# Substitutions in a minibinder against an SIS domain-containing protein

The target is an SIS domain-containing protein from Desulfovibrio sp. JC022.

Target sequence: MQWSSTVSNLNNLLLNIETSGIVANDPDSAFARWVELGAEVQKNDSTIYLIGNGASASMASHFAADLSKNAMVRTRVFTDLSELTAIGNDISFDQIFAVPLQRYARPGDMLVAISSSGNSPNVIAAAKVARRSRVSLITLTGFKADNKLSGLGDINFYVPSNTYGETETCHAGILHHWMDKMENLNGR

Starting binder sequence: SGGSESEREVKQEIADELKIDYMILINKAARELKKAGASLEEINRVTLELYYEQLAEVAAALS

All structures and binding effects described here are predicted by computation, and none has been measured.

1. Is binding gained or reduced with L40F and Y51L? In the binder's second helix, Leu40 rests against target Asn25 and Asp26, and Tyr51 against target Ile22. Predicted binding is greatly reduced, and the starting design remains the parent sequence. The mutant cannot be placed reliably on the target, so its contacts cannot show which substitution is responsible.

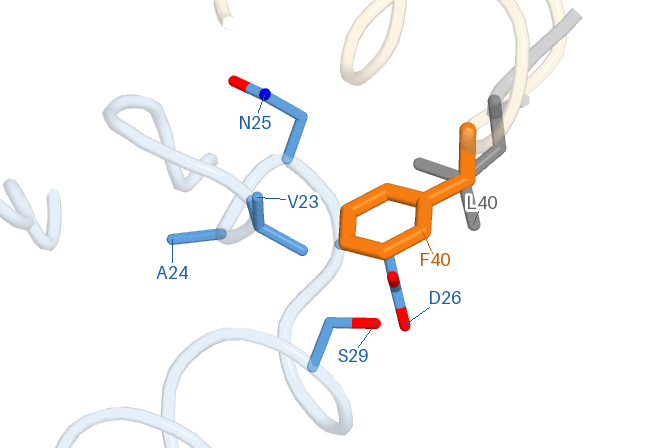
L40F, overlaid on the parent's pose near target Asn25 and Asp26, with the old side chain gray, the new one orange and target residues blue. These views use one predicted model apiece and draw its polar contacts as dashes; a bond that most other predictions lack is treated as absent in the text.

2. Consider N27D with R31K, in the first helix. Binder Asn27 hydrogen-bonds to target Ser20 and the backbone of Gly21, Gly151 and Gly153, while Arg31 only grazes target Ser150. Does the pair raise, lower or preserve binding? It lowers predicted binding and is dropped. No dependable bound structure emerges. One likely cause is that aspartate cannot donate hydrogen bonds to backbone carbonyls as asparagine can.

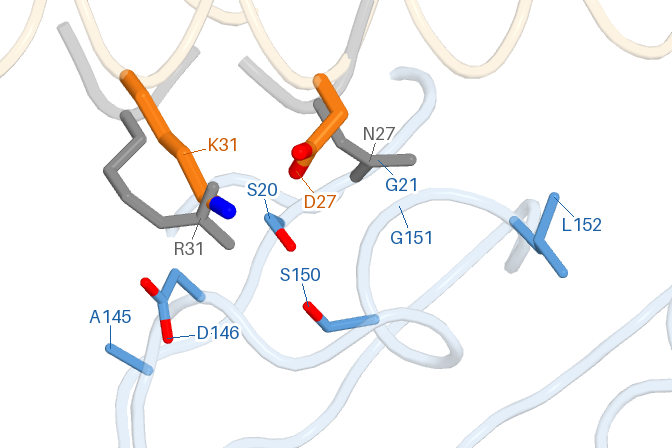
N27D and R31K near target Ser20, Gly21, Ala145, Ser150 and Gly151.

3. Should M23Q go into the affinity-maturation round? Met23, in the binder's first helix, lies among target Ile22, Arg131, Leu152, Gly153 and Asp154. Not by itself, since it is predicted to weaken binding. Gln23 hydrogen-bonds to Arg131 and the Gly153 backbone but no longer reaches Ile22 or Asp154. The new bonds may not repay the lost packing and the cost of taking an amide out of water.

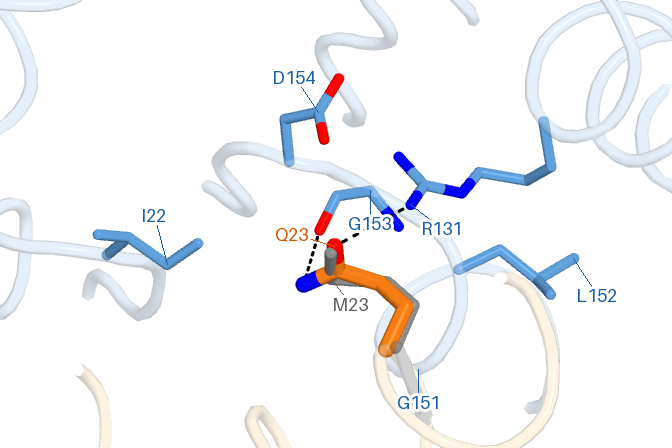
M23Q among target Ile22, Arg131, Leu152, Gly153 and Asp154.

4. Is binding gained or reduced when M23Q comes with A30S? Binder Met23 has the contacts just described, and Ala30, two turns along the helix, only brushes target Asn25. Binding is gained in the prediction, and this mutant becomes the parent sequence. Gln23 makes the same contacts as in the previous mutant, while Ser30 touches target Ser20 and hydrogen-bonds to Asn25. Since M23Q alone is a loss, the serine accounts for the turnaround, probably because its small hydroxyl reaches a polar partner that alanine cannot use.

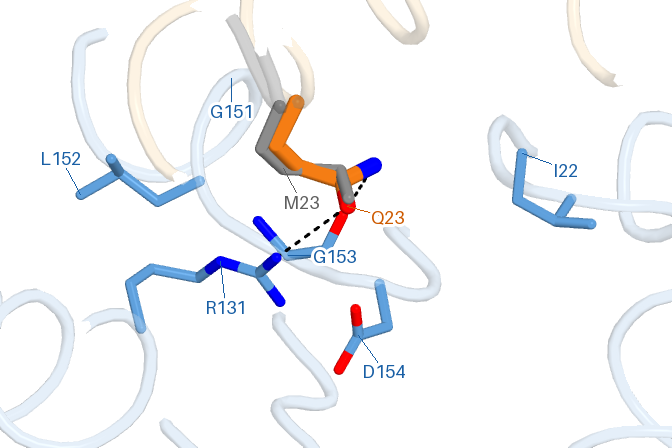
M23Q in the double mutant, beside target Ile22, Arg131 and Gly153.

5. Consider E9K, at a first-helix glutamate with no lasting contact with the target. Does it raise, lower or preserve binding? It roughly preserves computed binding, and the parent sequence keeps Glu9. Lys9 finds no steady partner either, so the charge reversal seems too far from the interface to matter.

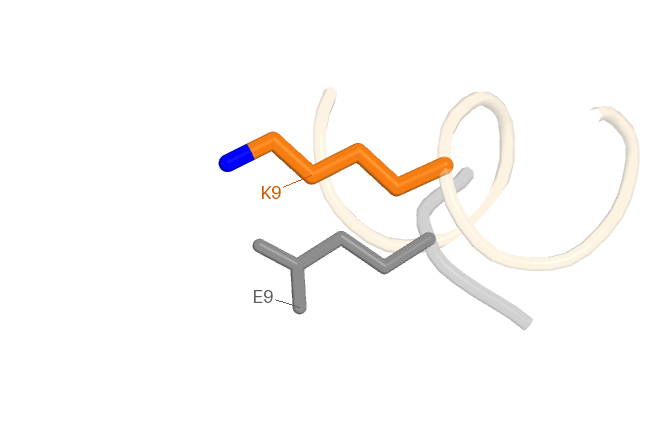
E9K, with no target residue near enough to be drawn.

6. Should Q23E be carried forward? Binder Gln23 hydrogen-bonds to target Arg131 and the Gly153 backbone, and also touches Leu152. No; it is predicted to undermine binding severely, and the mutant has no reliable bound position. Glutamate might look like a natural partner for Arg131, but it lacks the amide's hydrogen-bond donor and may bring its charge too near backbone oxygens and target Asp154.

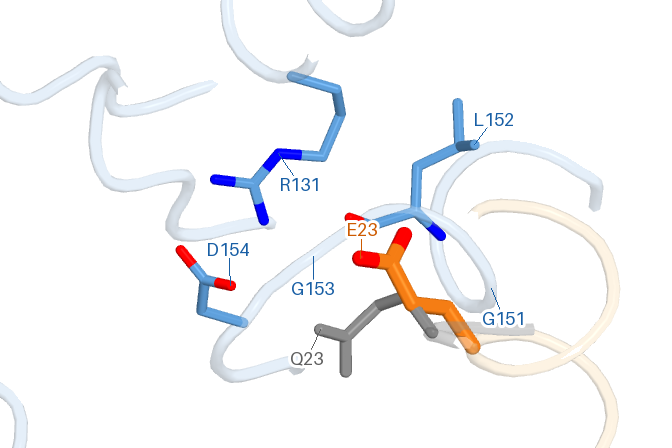
Q23E near target Arg131, Gly153 and Asp154.

7. Is binding gained or reduced with D21E and K34R? In the binder's first helix, Asp21 has no regular target partner, while Lys34 hydrogen-bonds to the backbone of target Thr19 and Asn25. A gain is predicted, and both substitutions enter the parent sequence. Arg34 keeps those bonds and also touches target Glu18, and binder Ser30 gains a hydrogen bond to target Ser20. Glu21 makes no steady contact. Arginine's longer reach is a plausible reason, but neither substitution is tested alone.

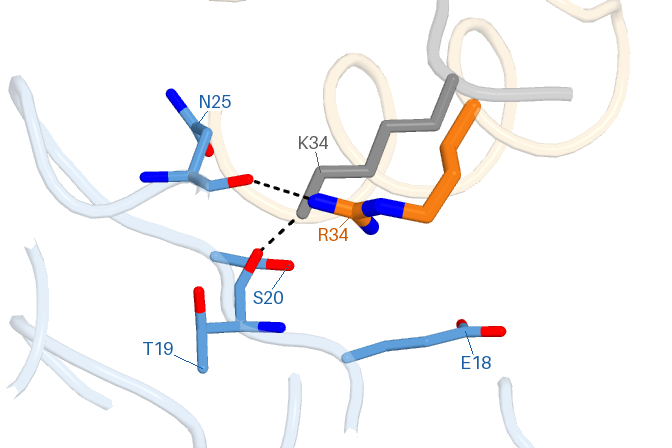
K34R beside target Glu18, Thr19, Ser20 and Asn25.

8. Consider Q23W with L40K. Binder Gln23 lies against target Arg131 and bonds to the Gly153 backbone, and Leu40 covers target Asn25 and Asp26. Does the pair raise, lower or preserve binding? It lowers modelled binding sharply and is set aside. Trp23 touches target Ile22, Arg131, Gly153 and Asp154 without the backbone bond, and Lys40 forms a salt bridge with Asp26 but leaves Asn25. Binder Ile20 also shifts from target Arg131 and Arg132 to Lys128. Tryptophan's bulk, the loss of leucine's packing, or both could be responsible.

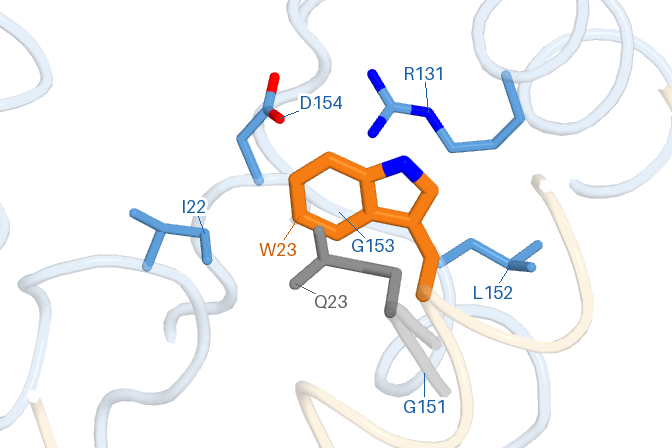
Q23W among target Ile22, Arg131, Gly153 and Asp154.

9. Should K19D go into the next round? Lys19, in the binder's first helix, makes only glancing contact with target Arg131 and Arg134. Yes; it is expected to boost binding, and it joins the parent sequence. Asp19 forms a salt bridge with Arg131. Nearby, binder Ile20 gains contact with target Lys128, Gln23 with target Leu152, and Asn27 a hydrogen bond to target Ser20. The likely reason is that a negative charge now faces the arginines in place of a positive one.

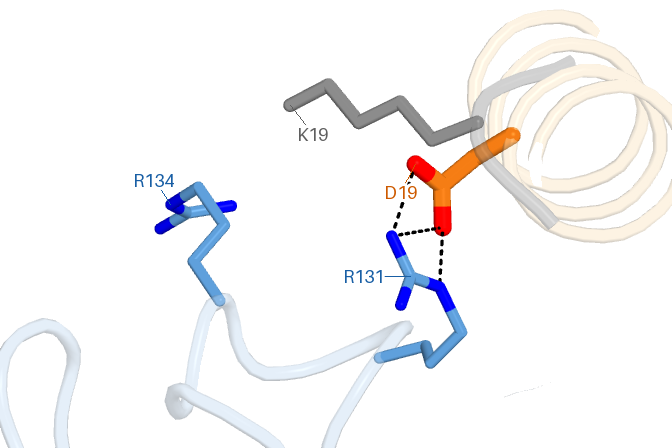
K19D beside target Arg131 and Arg134.

10. Is binding gained or reduced with Q23R and I43L? Binder Gln23 bonds to target Arg131 and the Gly153 backbone, and Ile43, in the second helix, leans on target Asn25. Predicted binding is much reduced, so neither is kept. Leu43 still touches Asn25. Arg23 makes a salt bridge with target Asp154, but gives up glutamine's hydrogen bonds and sits close to the positive Arg131. Repulsion there may outweigh the bridge, though I43L could contribute.

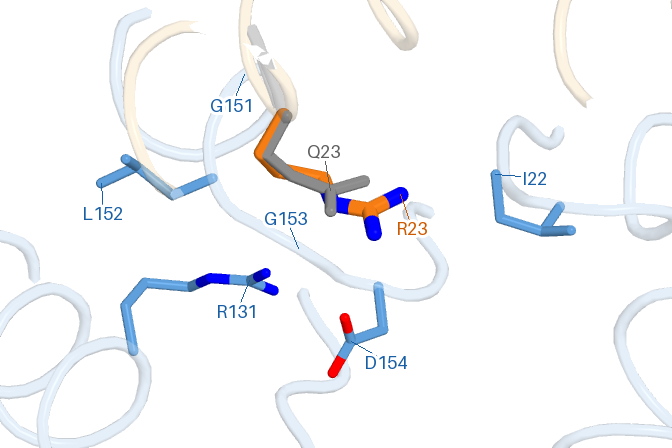
Q23R near target Arg131, Leu152, Gly153 and Asp154.

11. Consider L40Q, which replaces the binder leucine lying against target Asn25 and Asp26. Does it raise, lower or preserve binding? It lowers computed binding by a wide margin, and Leu40 stays. Gln40 still touches Asp26 and hydrogen-bonds to the Asn25 backbone, while binder Asn27 loses its bond to target Ser20. Leucine's shape and nonpolar surface apparently serve this spot better than a polar bond does, even beside polar target residues.

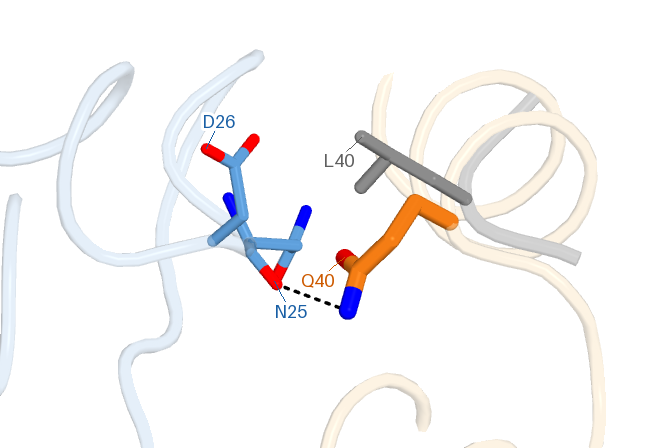
L40Q beside target Asn25 and Asp26.

12. Should D19R and Y51S be taken into affinity maturation? Binder Asp19 pairs with target Arg131, and Tyr51 rests on target Ile22. No; together they are predicted to weaken binding greatly. Arg19 loses the salt bridge and lies against the like-charged target Arg134. Ser51 still touches Ile22, but has far less surface to offer than an aromatic ring. Either change could explain the loss.

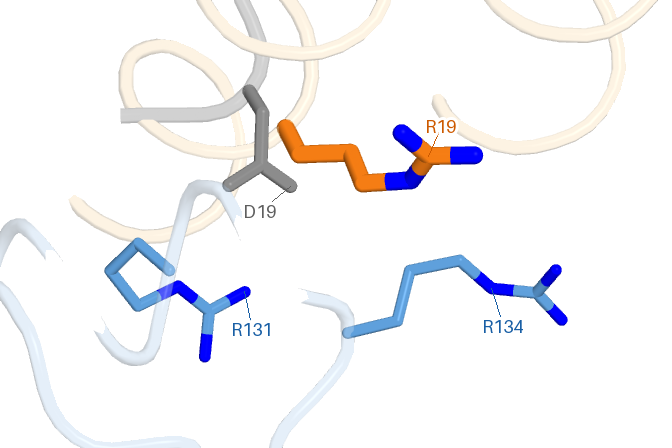
D19R beside target Arg131 and Arg134.

13. Is binding gained or reduced with D16W and N44V? Binder Asp16, in the first helix, touches target Arg132, and Asn44, in the second, hydrogen-bonds to target Asn25. It is heavily reduced in the model, and the parent sequence stands. Trp16 keeps contact with Arg132 and bonds to its backbone, but Val44 hardly reaches target Val23 and Asn25, and binder Thr47 also loses its bond to Asn25. Depriving Asn25 of polar partners is a plausible cause, although the effect of D16W cannot be separated.

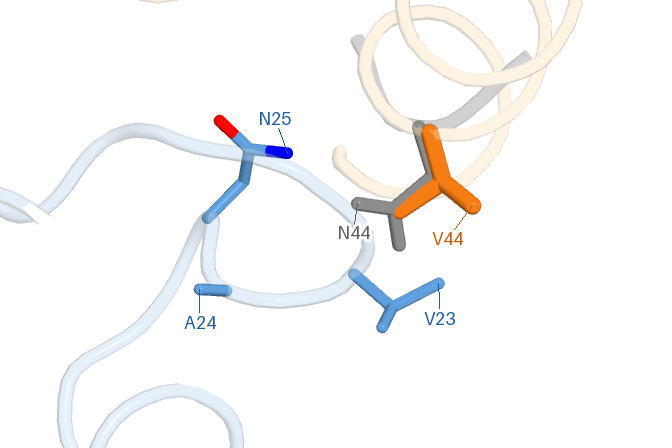
N44V near target Val23, Ala24 and Asn25.

14. Consider N27D on its own. Binder Asn27 now hydrogen-bonds to target Ser20 and the backbone of Ser150, Gly151 and Gly153. Does the substitution raise, lower or preserve binding? It lowers predicted binding steeply and is rejected. Asp27 keeps the Ser20 bond and touches Gly151, but its backbone bonds vanish, as does the main-chain bond between binder Ile24 and target Gly151. The two side chains are nearly the same shape, which suggests that this site needs a neutral hydrogen-bond donor.

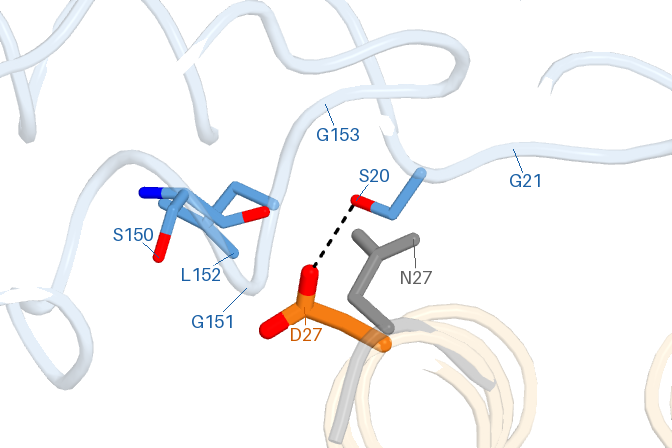
N27D among target Ser20, Ser150, Gly151 and Gly153.

15. Should R34Q be adopted? Binder Arg34 touches target Glu18 and bonds to the backbone of Thr19 and Asn25. It is optional; predicted binding is about the same, and the parent sequence keeps arginine. Of those contacts, Gln34 retains only the Thr19 bond. A positive charge and the Glu18 contact therefore seem dispensable, which cautions against crediting that contact for the gain in mutant 7.

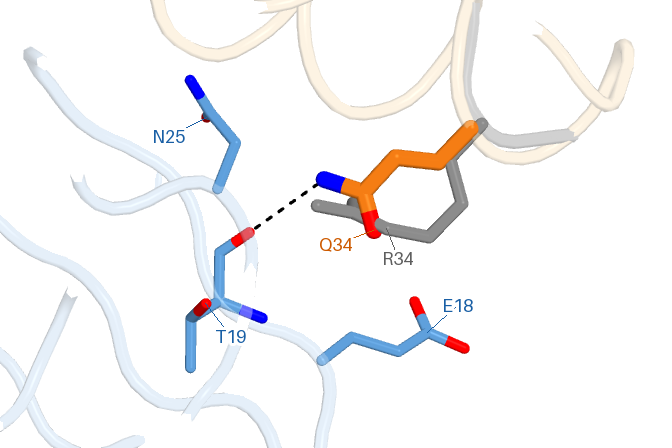
R34Q beside target Glu18, Thr19 and Asn25.

16. Is binding gained or reduced with R31Q and Y51M? Binder Arg31 lies against target Ala145, and Tyr51 against target Ile22. A large reduction is predicted, and neither is retained. Gln31 hydrogen-bonds to the Ala145 backbone and Met51 still touches Ile22, so the contacts do not explain the loss.

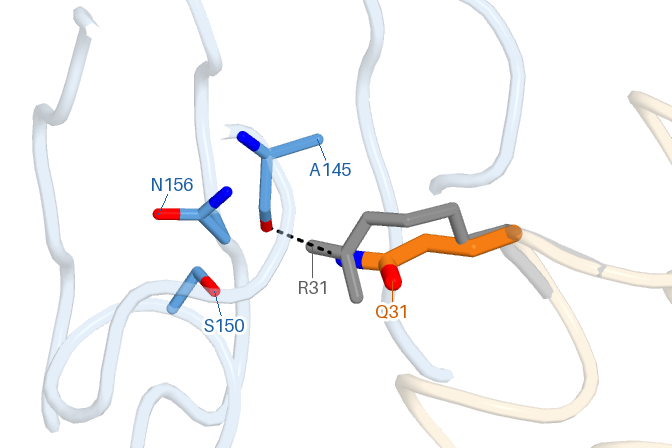
R31Q near target Ala145, Ser150 and Asn156.

The best design overall is mutant 9, which carries K19D, D21E, M23Q, A30S and K34R. It is predicted to bind far better than the starting design, and its interface is modelled with confidence.

Final binder sequence: SGGSESEREVKQEIADELDIEYQILINKASRELRKAGASLEEINRVTLELYYEQLAEVAAALS

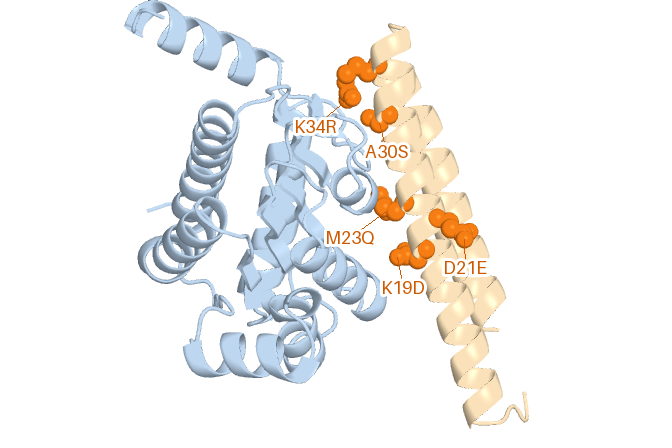
The whole final complex, with the target pale blue, the binder pale orange and the side chains that differ from the start as orange spheres.

What does this target want from a binder? At the center of the interface, the predictions favor uncharged side chains, above all a hydrogen-bond donor at position 27, where asparagine meets target Ser20 and the backbone around Gly151. Binder Ser30 reaches target Ser20 and Asn25, and Gln23 bonds to target Arg131 and Gly153, although glutamine is never shown to beat methionine there. At position 19 they favor an acid facing target Arg131. Position 34 seems more tolerant, with lysine, arginine and glutamine all reaching the target's Thr19 backbone.

On the second helix, the predictions favor nonpolar Leu40 against target Asn25 and Asp26. They also support keeping polar Asn44 and Thr47 beside target Asn25 and aromatic Tyr51 on target Ile22, though less firmly, since positions 44 and 51 change only in double mutants and 47 is never varied.

The clearest things to avoid are an acid at binder position 23 or 27 and glutamine at 40. Double mutants also warn against tryptophan or arginine at 23, phenylalanine or lysine at 40, and arginine at 19. A new hydrogen bond or salt bridge is not enough to improve predicted binding, as several mutants gain one and still fare much worse.